Client: Which surface does this nanobody cover on its target, an archaeal STAS domain-containing protein?

Target: MEIKTIGDVKVAVIVPRFDSRTAEEVETAFTALIEKGTKRLLCDFSMTKYISSAGLRVLLSTAKKLQKSGGPLVLCSLSPNVREVFEIAGLTPLFTIYDSVGRALKDLEWKDNKTECRAKCIISSW

Starting nanobody: DVQLQASGGGSVQAGGSLRLSCVASQNTSNFISMGWYRQVPGSQRERVALIIGDFTLYAGSVEGRFTISRDNAKNSIYLQMNNLKPEDSAVYYCRAALYGAYWGQGTQVTVSS

Computed backbone of the complex, before any changes:
Amino acid sequence: MEIKTIGDVKVAVIVPRFDSRTAEEVETAFTALIEKGTKRLLCDFSMTKYISSAGLRVLLSTAKKLQKSGGPLVLCSLSPNVREVFEIAGLTPLFTIYDSVGRALKDLEWKDNKTECRAKCIISSW
Amino acid sequence: DVQLQASGGGSVQAGGSLRLSCVASQNTSNFISMGWYRQVPGSQRERVALIIGDFTLYAGSVEGRFTISRDNAKNSIYLQMNNLKPEDSAVYYCRAALYGAYWGQGTQVTVSS
Repeated sequence: MEIKTIGDVKVAVIVPRFDSRTAEEVETAFTALIEKGTKRLLCDFSMTKYISSAGLRVLLSTAKKLQKSGGPLVLCSLSPNVREVFEIAGLTPLFTIYDSVGRALKDLEWKDNKTECRAKCIISSW
Repeated sequence: DVQLQASGGGSVQAGGSLRLSCVASQNTSNFISMGWYRQVPGSQRERVALIIGDFTLYAGSVEGRFTISRDNAKNSIYLQMNNLKPEDSAVYYCRAALYGAYWGQGTQVTVSS
């Protein structure tokens, strides 16, 4: 899984199939980022064709870990099929989702300069 | 073809407990997610609890008082409701996510002062 650093944002390019076969690898990578002090994680789904409940659980667990350290978990570039899985699972309201990496990064830079996090407390607002 | 049967509602005094059950027509491990929702007449159906794999989520108004659990061997999820308040009175619905959203029939919970 490719991980880019843009300012203080980590951009993770999510795997094509985010399911039970890949979920542990992705979760391990996210845990390592958080342990090294990452506070803002952008998940880029531009290559992702499929997500399962295992992938969704990793996103929720990661968002909860980031919430403890005060940072957001933000998503972008969801395909229609992947977006539908989020909607059917009942998770769309819990995440801030952008159409593109550029849109997400712009908002994260602006909100950080104003000390406001747009993806704030998604898990706690359930 | 996904069928959900909710049960366990009833009347209870404030501070009491109830346990809701929802039995699915197939193994609950097959669903993307399952959860409980509730609705008061004239209002939108609101989220109560969600379970995805081993991860659970709760609405702020019920956190610490309600517990969602799953028993895949019985094709069931449960909602343990403790320290019930009159504002918890509603029709409770279980929901499963698979190809779409599937809803059980509601079960009435009435909490009196």

Consultant: A largely helical patch: the target's S53 to K64 stretch, I88, A89 and L91, and W126 at its C-terminus. Numbering is sequential along each chain, not an antibody scheme. Every structure and binding effect here is a computed estimate that experiments would have to confirm.

Client: What do I32Q and S33I do in the binder's CDR1?

Consultant: The design underperforms the starting nanobody in silico. Both original residues rest on target A89, and the serine hydrogen-bonds to its backbone, which isoleucine's side chain cannot do. Glutamine moves to target S53, and binder D54 loses its salt bridge to target R57. Either mutation could be responsible.

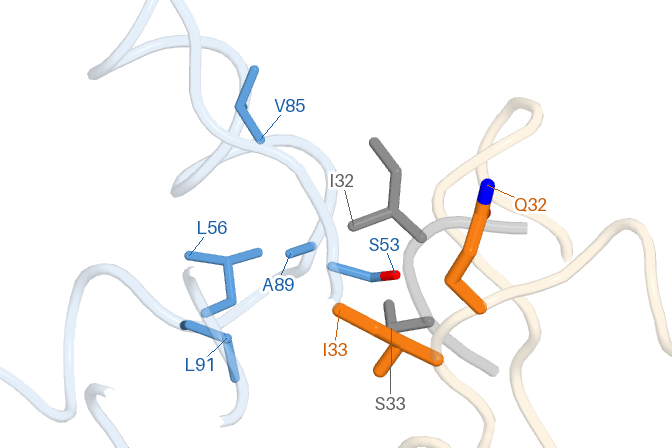
I32Q and S33I near target S53 and A89, with old side chains gray, new ones orange and target residues blue. Throughout, dashed lines are the polar contacts of just the one model drawn; the text goes by what most predictions agree on, which may be fewer bonds.

Client: And I32E with Y99R in CDR3?

Consultant: This underperforms badly in silico. No reliable binding arrangement emerges, so the new contacts are unknown. Placing a charge where isoleucine meets nonpolar target A89 may be costly, but the mutations are not separated.

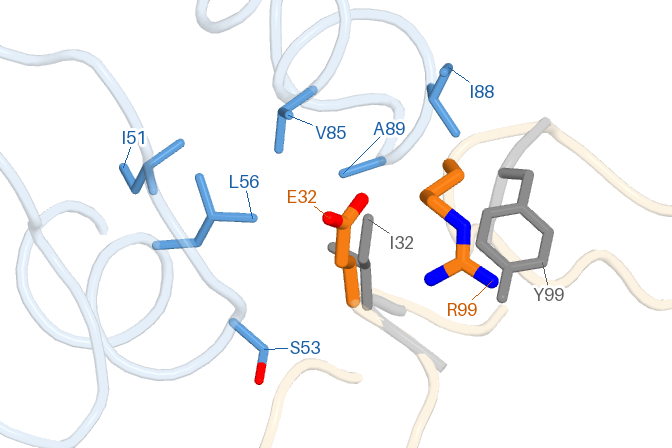
I32E and Y99R with target V85, I88 and A89.

Client: What about G100M in CDR3?

Consultant: In silico it outperforms the start and becomes the running best. Methionine, like glycine, only grazes target I88, so contacts do not explain the gain.

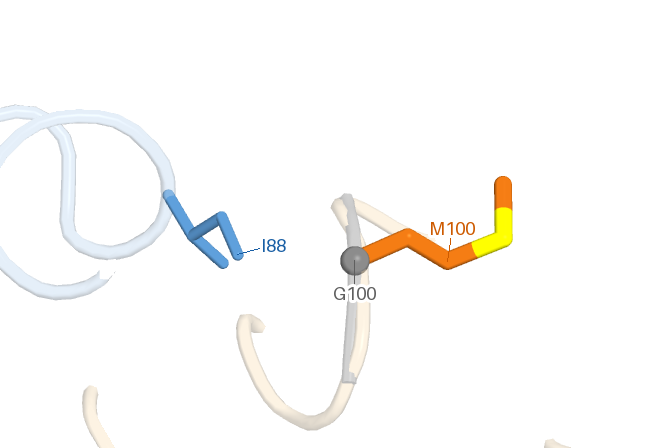
G100M beside target I88.

Client: Next, Y58N in CDR2 and L98I in CDR3?

Consultant: They tie with the running best in silico and are not kept. Before and after, position 58 only brushes the target's tail and position 98 its I88, so little seems at stake.

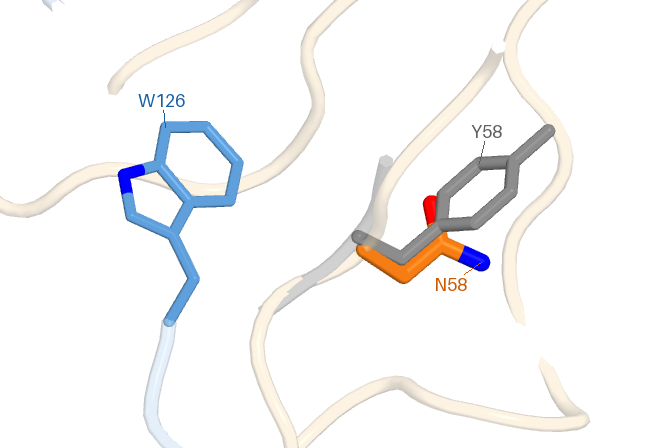
Y58N beside target W126.

Client: How about L57F, Y58H and Y99G?

Consultant: The design underperforms by a wide margin in silico. Binder L57, in CDR2, normally lies against target I123 and W126, while both tyrosines are peripheral. With no dependable model of the mutant complex, the cause remains open.

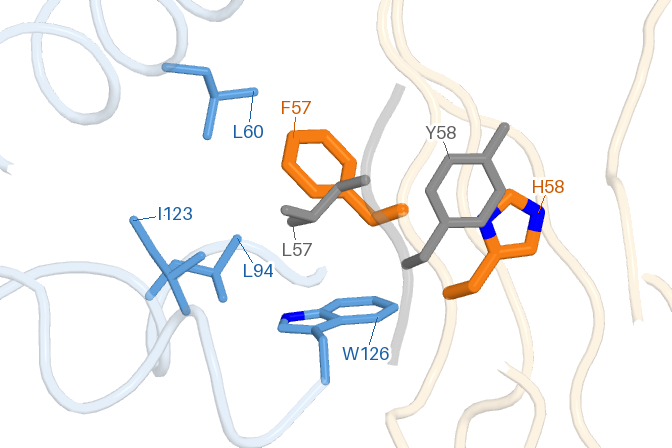
L57F and Y58H with target L94, I123 and W126.

Client: And L50M with D54L, both in CDR2?

Consultant: Together they underperform heavily in silico. Methionine keeps leucine's contact with target W126 and adds G90 and L91, but the new leucine at 54 cannot form aspartate's salt bridge to target R57. That lost charge pair is my likelier explanation.

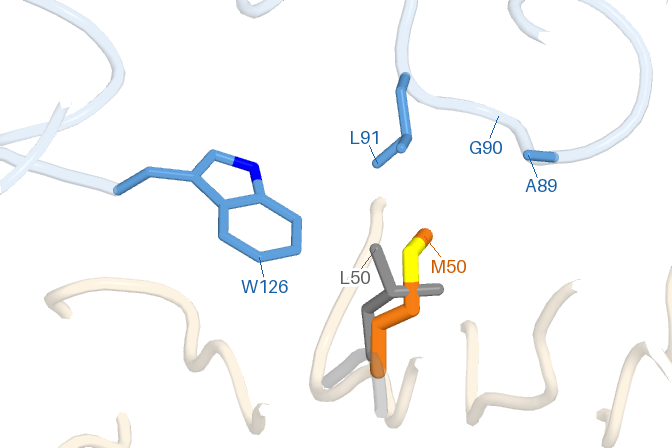
L50M with target G90, L91 and W126.

Client: What happens with A59Y in CDR2 and R95N in CDR3?

Consultant: This pair underperforms in silico. Tyrosine reaches target C121 and hydrogen-bonds to the backbone of G90, but the shorter asparagine loses arginine's bond to the target's I88 backbone. The nanobody shifts, pulling its R47 and L50 off target W126, so the new contacts may not repay the old.

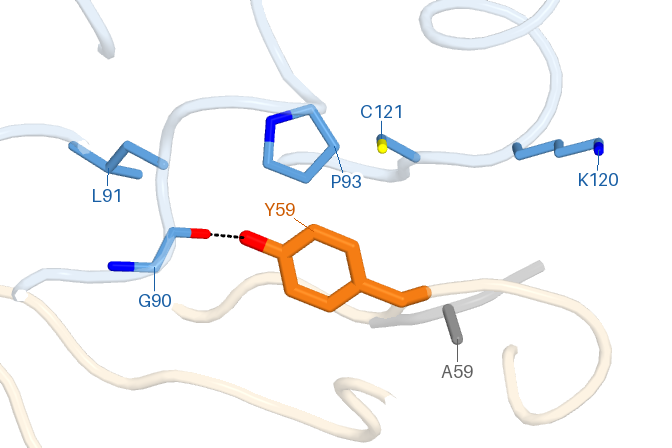
A59Y near target G90 and C121, with the old binder laid onto the new pose.

Client: What of I52Y and F55L in CDR2?

Consultant: In silico they underperform severely. The original residues together cover target S53, R57, L60, S61, K64 and L91; the mutant has no trustworthy placement. Tyrosine may crowd this surface, leucine may cover too little, or both.

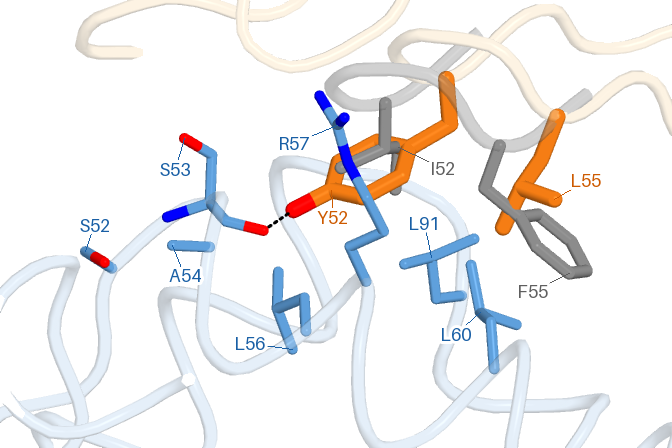
I52Y and F55L with target S53, R57, L60 and L91.

Client: And R95H with L98I?

Consultant: That design underperforms in silico. Histidine loses the hydrogen bond to the target's I88 backbone, and binder S33 loses its bond to target A89. L98I appears harmless alongside Y58N, so I suspect the missing reach of arginine.

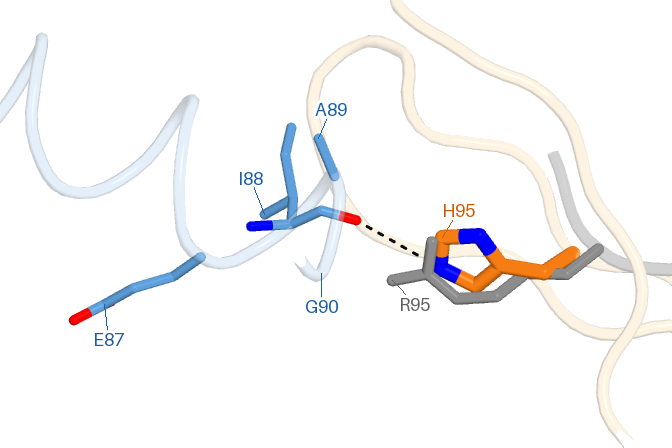
R95H beside target I88 and A89.

Client: What about G53D in CDR2 with Y99R?

Consultant: The pair outperforms the running best in silico and takes its place. Glycine has no stable contact, whereas aspartate forms a salt bridge with target R57, although binder F55 slips off that residue. R99, like tyrosine, just skims target I88. Charge pairing plausibly explains the gain, though G53D is not isolated.

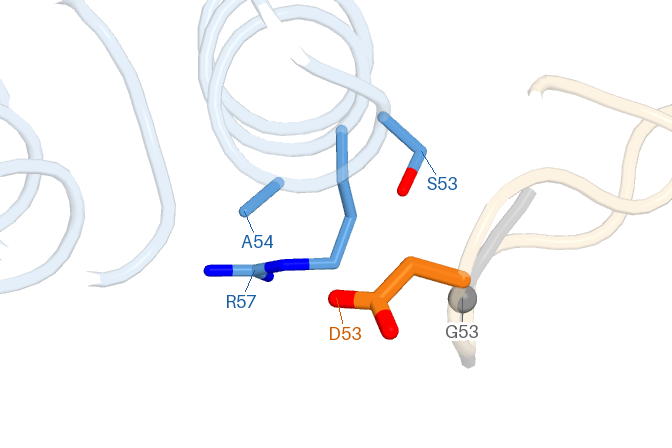
G53D with target S53, A54 and R57.

Client: Does A59T change anything?

Consultant: It draws level in silico, and alanine stays. Threonine turns a faint contact with target W126 into a hydrogen bond to its backbone, without evident benefit.

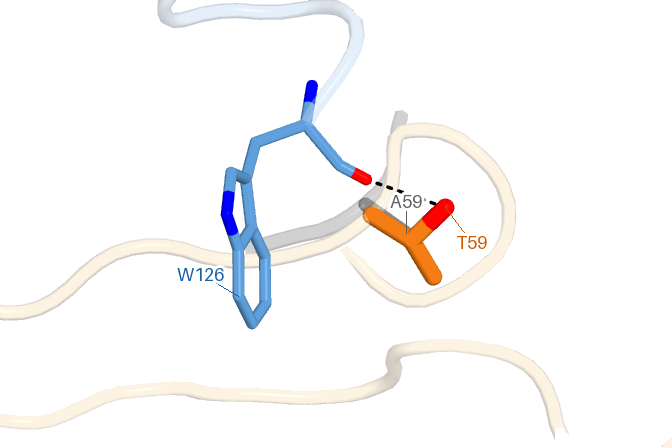
A59T beside target W126.

Client: And D53Y, A59L and L98K?

Consultant: The trio underperforms in silico. Tyrosine spreads over target S53, A54 and R57 but gives up the salt bridge. Positions 59 and 98 remain marginal, which suggests the lost charge matters most.

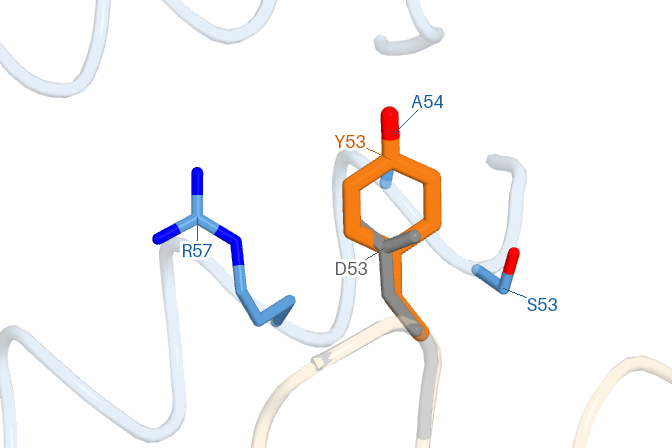
D53Y with target S53, A54 and R57.

Client: How do I52L, L57M and R99S fare?

Consultant: They underperform the running best in silico. Leucine trades target L60 and L91 for L56 and R57, methionine preserves contacts with target L94, I123 and W126, and serine stays peripheral. No single cause stands out.

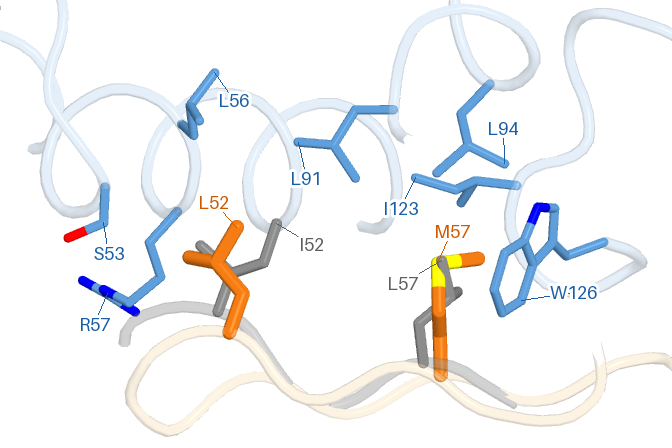
I52L and L57M with target L56, R57, L91 and W126.

Client: What if M100G restores the glycine?

Consultant: In silico it is a tie, and methionine stays. Neither residue really engages target I88, and the earlier advantage of methionine is not evident in this background.

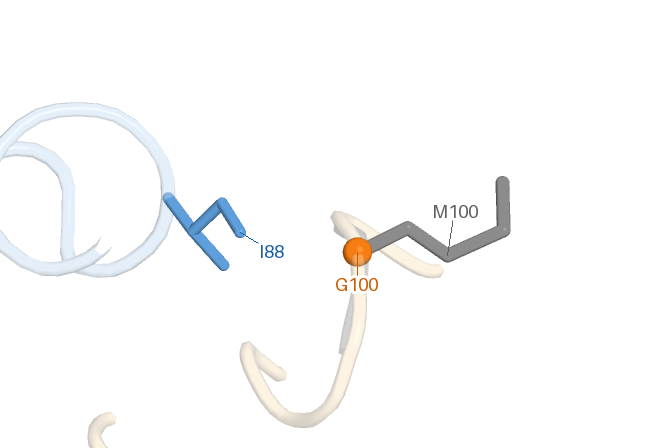
M100G beside target I88.

Client: And L50I?

Consultant: It matches the running best in silico and is not adopted. Either hydrophobic isomer sits against target W126, and binder I32 leaving target A89 carries no apparent cost.

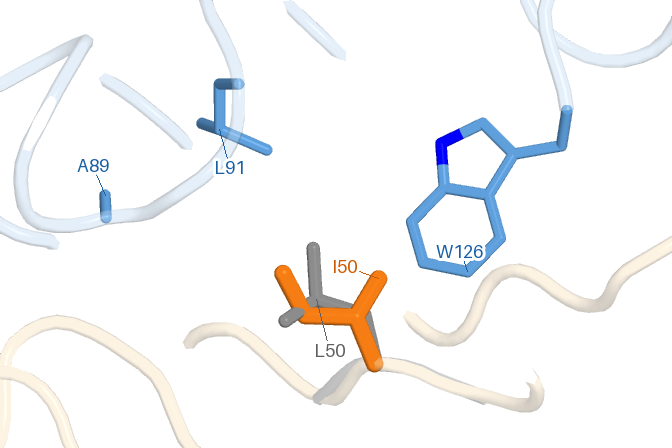
L50I with target L91 and W126.

Client: What does I52L do alone?

Consultant: It comes out even in silico, so isoleucine stays. Leucine keeps target S53 and L60 and exchanges L91 for L56 and R57. The earlier triple's decline therefore probably involves L57M or R99S.

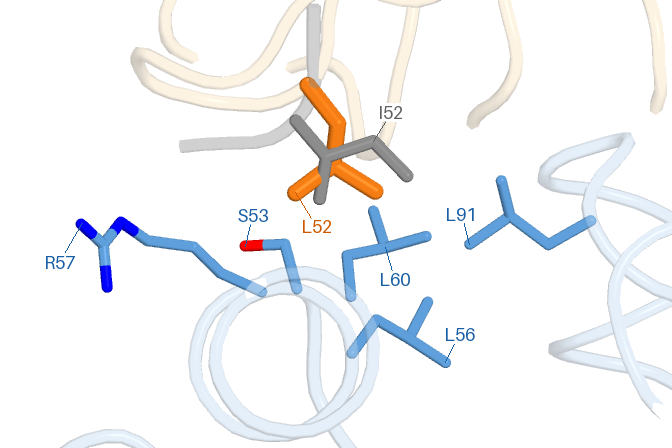
I52L with target L56, R57, L60 and L91.

Client: And F55L with L57F?

Consultant: This exchange underperforms in silico. Leucine at 55 keeps target L60 but loses S61 and K64. Phenylalanine at 57 adds target L60 and K64, while binder I52 loses target S53 and L91. The ring seems better placed at 55, though either mutation could contribute.

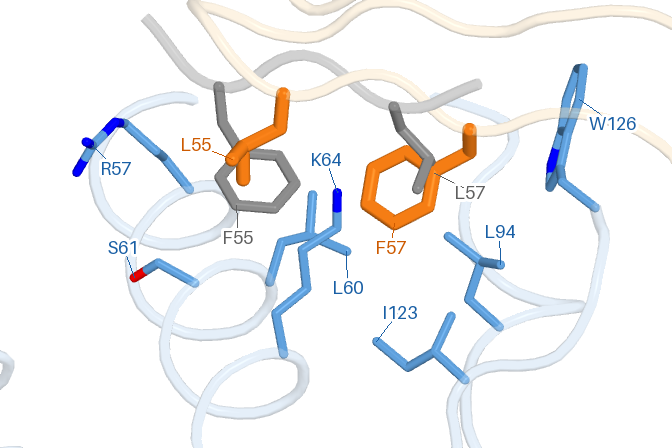
L57F and F55L with target L60, S61, K64 and W126.

Client: What about M34I in CDR1, with I52V and L57P?

Consultant: The design outperforms in silico, becoming the running best. Valine keeps target S53, L60 and L91 and adds L56. Proline retains only target W126, and position 34 makes no lasting contact either way. Binder D53 gains target S53 and A54, and F55 regains target R57. Smaller side chains may let CDR2 settle closer, but the credit cannot be divided.

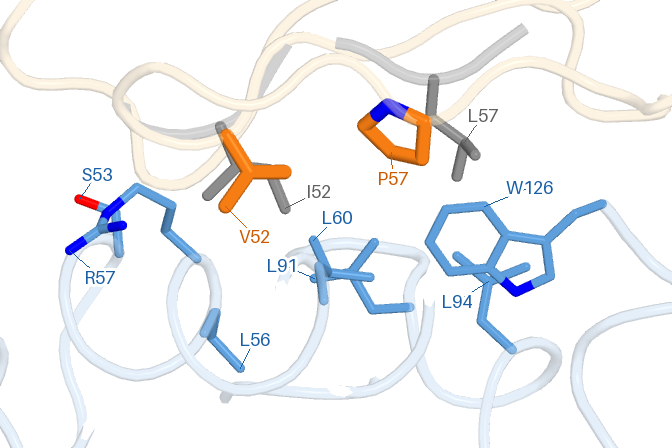
I52V and L57P with target L56, L60, L91 and W126.

Client: And I32Y, D53Y and A59Q?

Consultant: In silico, these underperform. Y32 adds target S52 and L56 to V85, and Q59 leans on target W126. However, Y53 forfeits the salt bridge to target R57, and binder E63 loses its own to target K64. Extra packing apparently fails to replace those charge pairs.

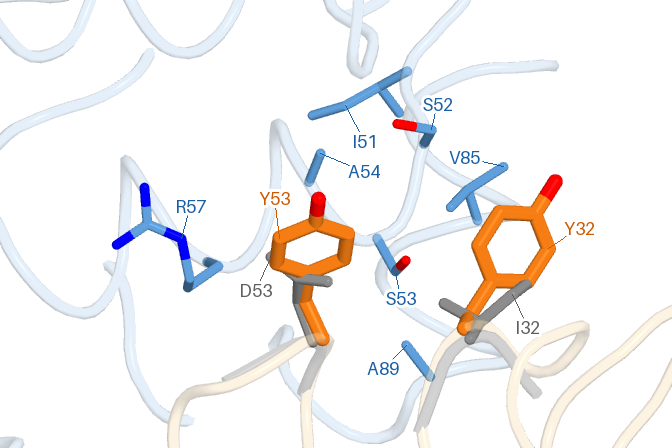
I32Y and D53Y with target S52, R57 and V85.

Client: Which design is best overall?

Consultant: The one carrying M34I, I52V, G53D, L57P, Y99R and G100M. It far outperforms the start in silico, with a confidently modelled interface.

Final nanobody: DVQLQASGGGSVQAGGSLRLSCVASQNTSNFISIGWYRQVPGSQRERVALIVDDFTPYAGSVEGRFTISRDNAKNSIYLQMNNLKPEDSAVYYCRAALRMAYWGQGTQVTVSS

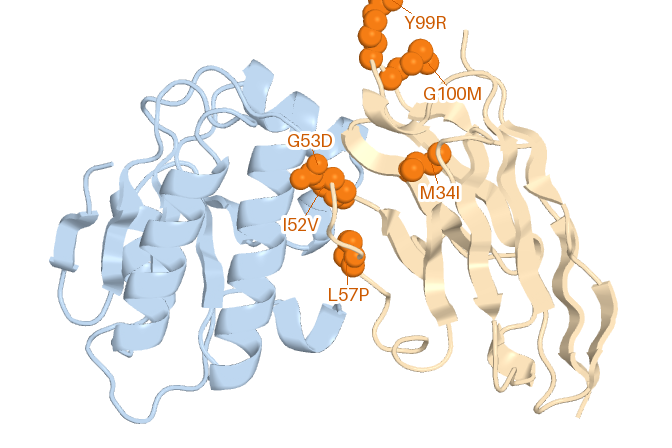
The final complex, target pale blue and binder pale orange, with side chains that differ from the start as orange spheres.

Client: So what does this target want from a binder?

Consultant: The predictions favor aspartates at binder 53 and 54 against target R57, a compact aliphatic residue at 52 over target L56, L60 and L91, and phenylalanine at 55 across target R57 to K64. Binder S33 and R95 supply hydrogen bonds to the target backbone at I88 and A89, with nonpolar I32 on target V85. Binder P57 and the G60 backbone hold target W126, while framework E63 pairs with target K64.

Judging mostly from combined mutations, avoid removing either aspartate, shortening R95, moving the ring from 55, or putting tyrosine at 52 or a charge at 32. Extra contacts alone do not ensure better predicted binding.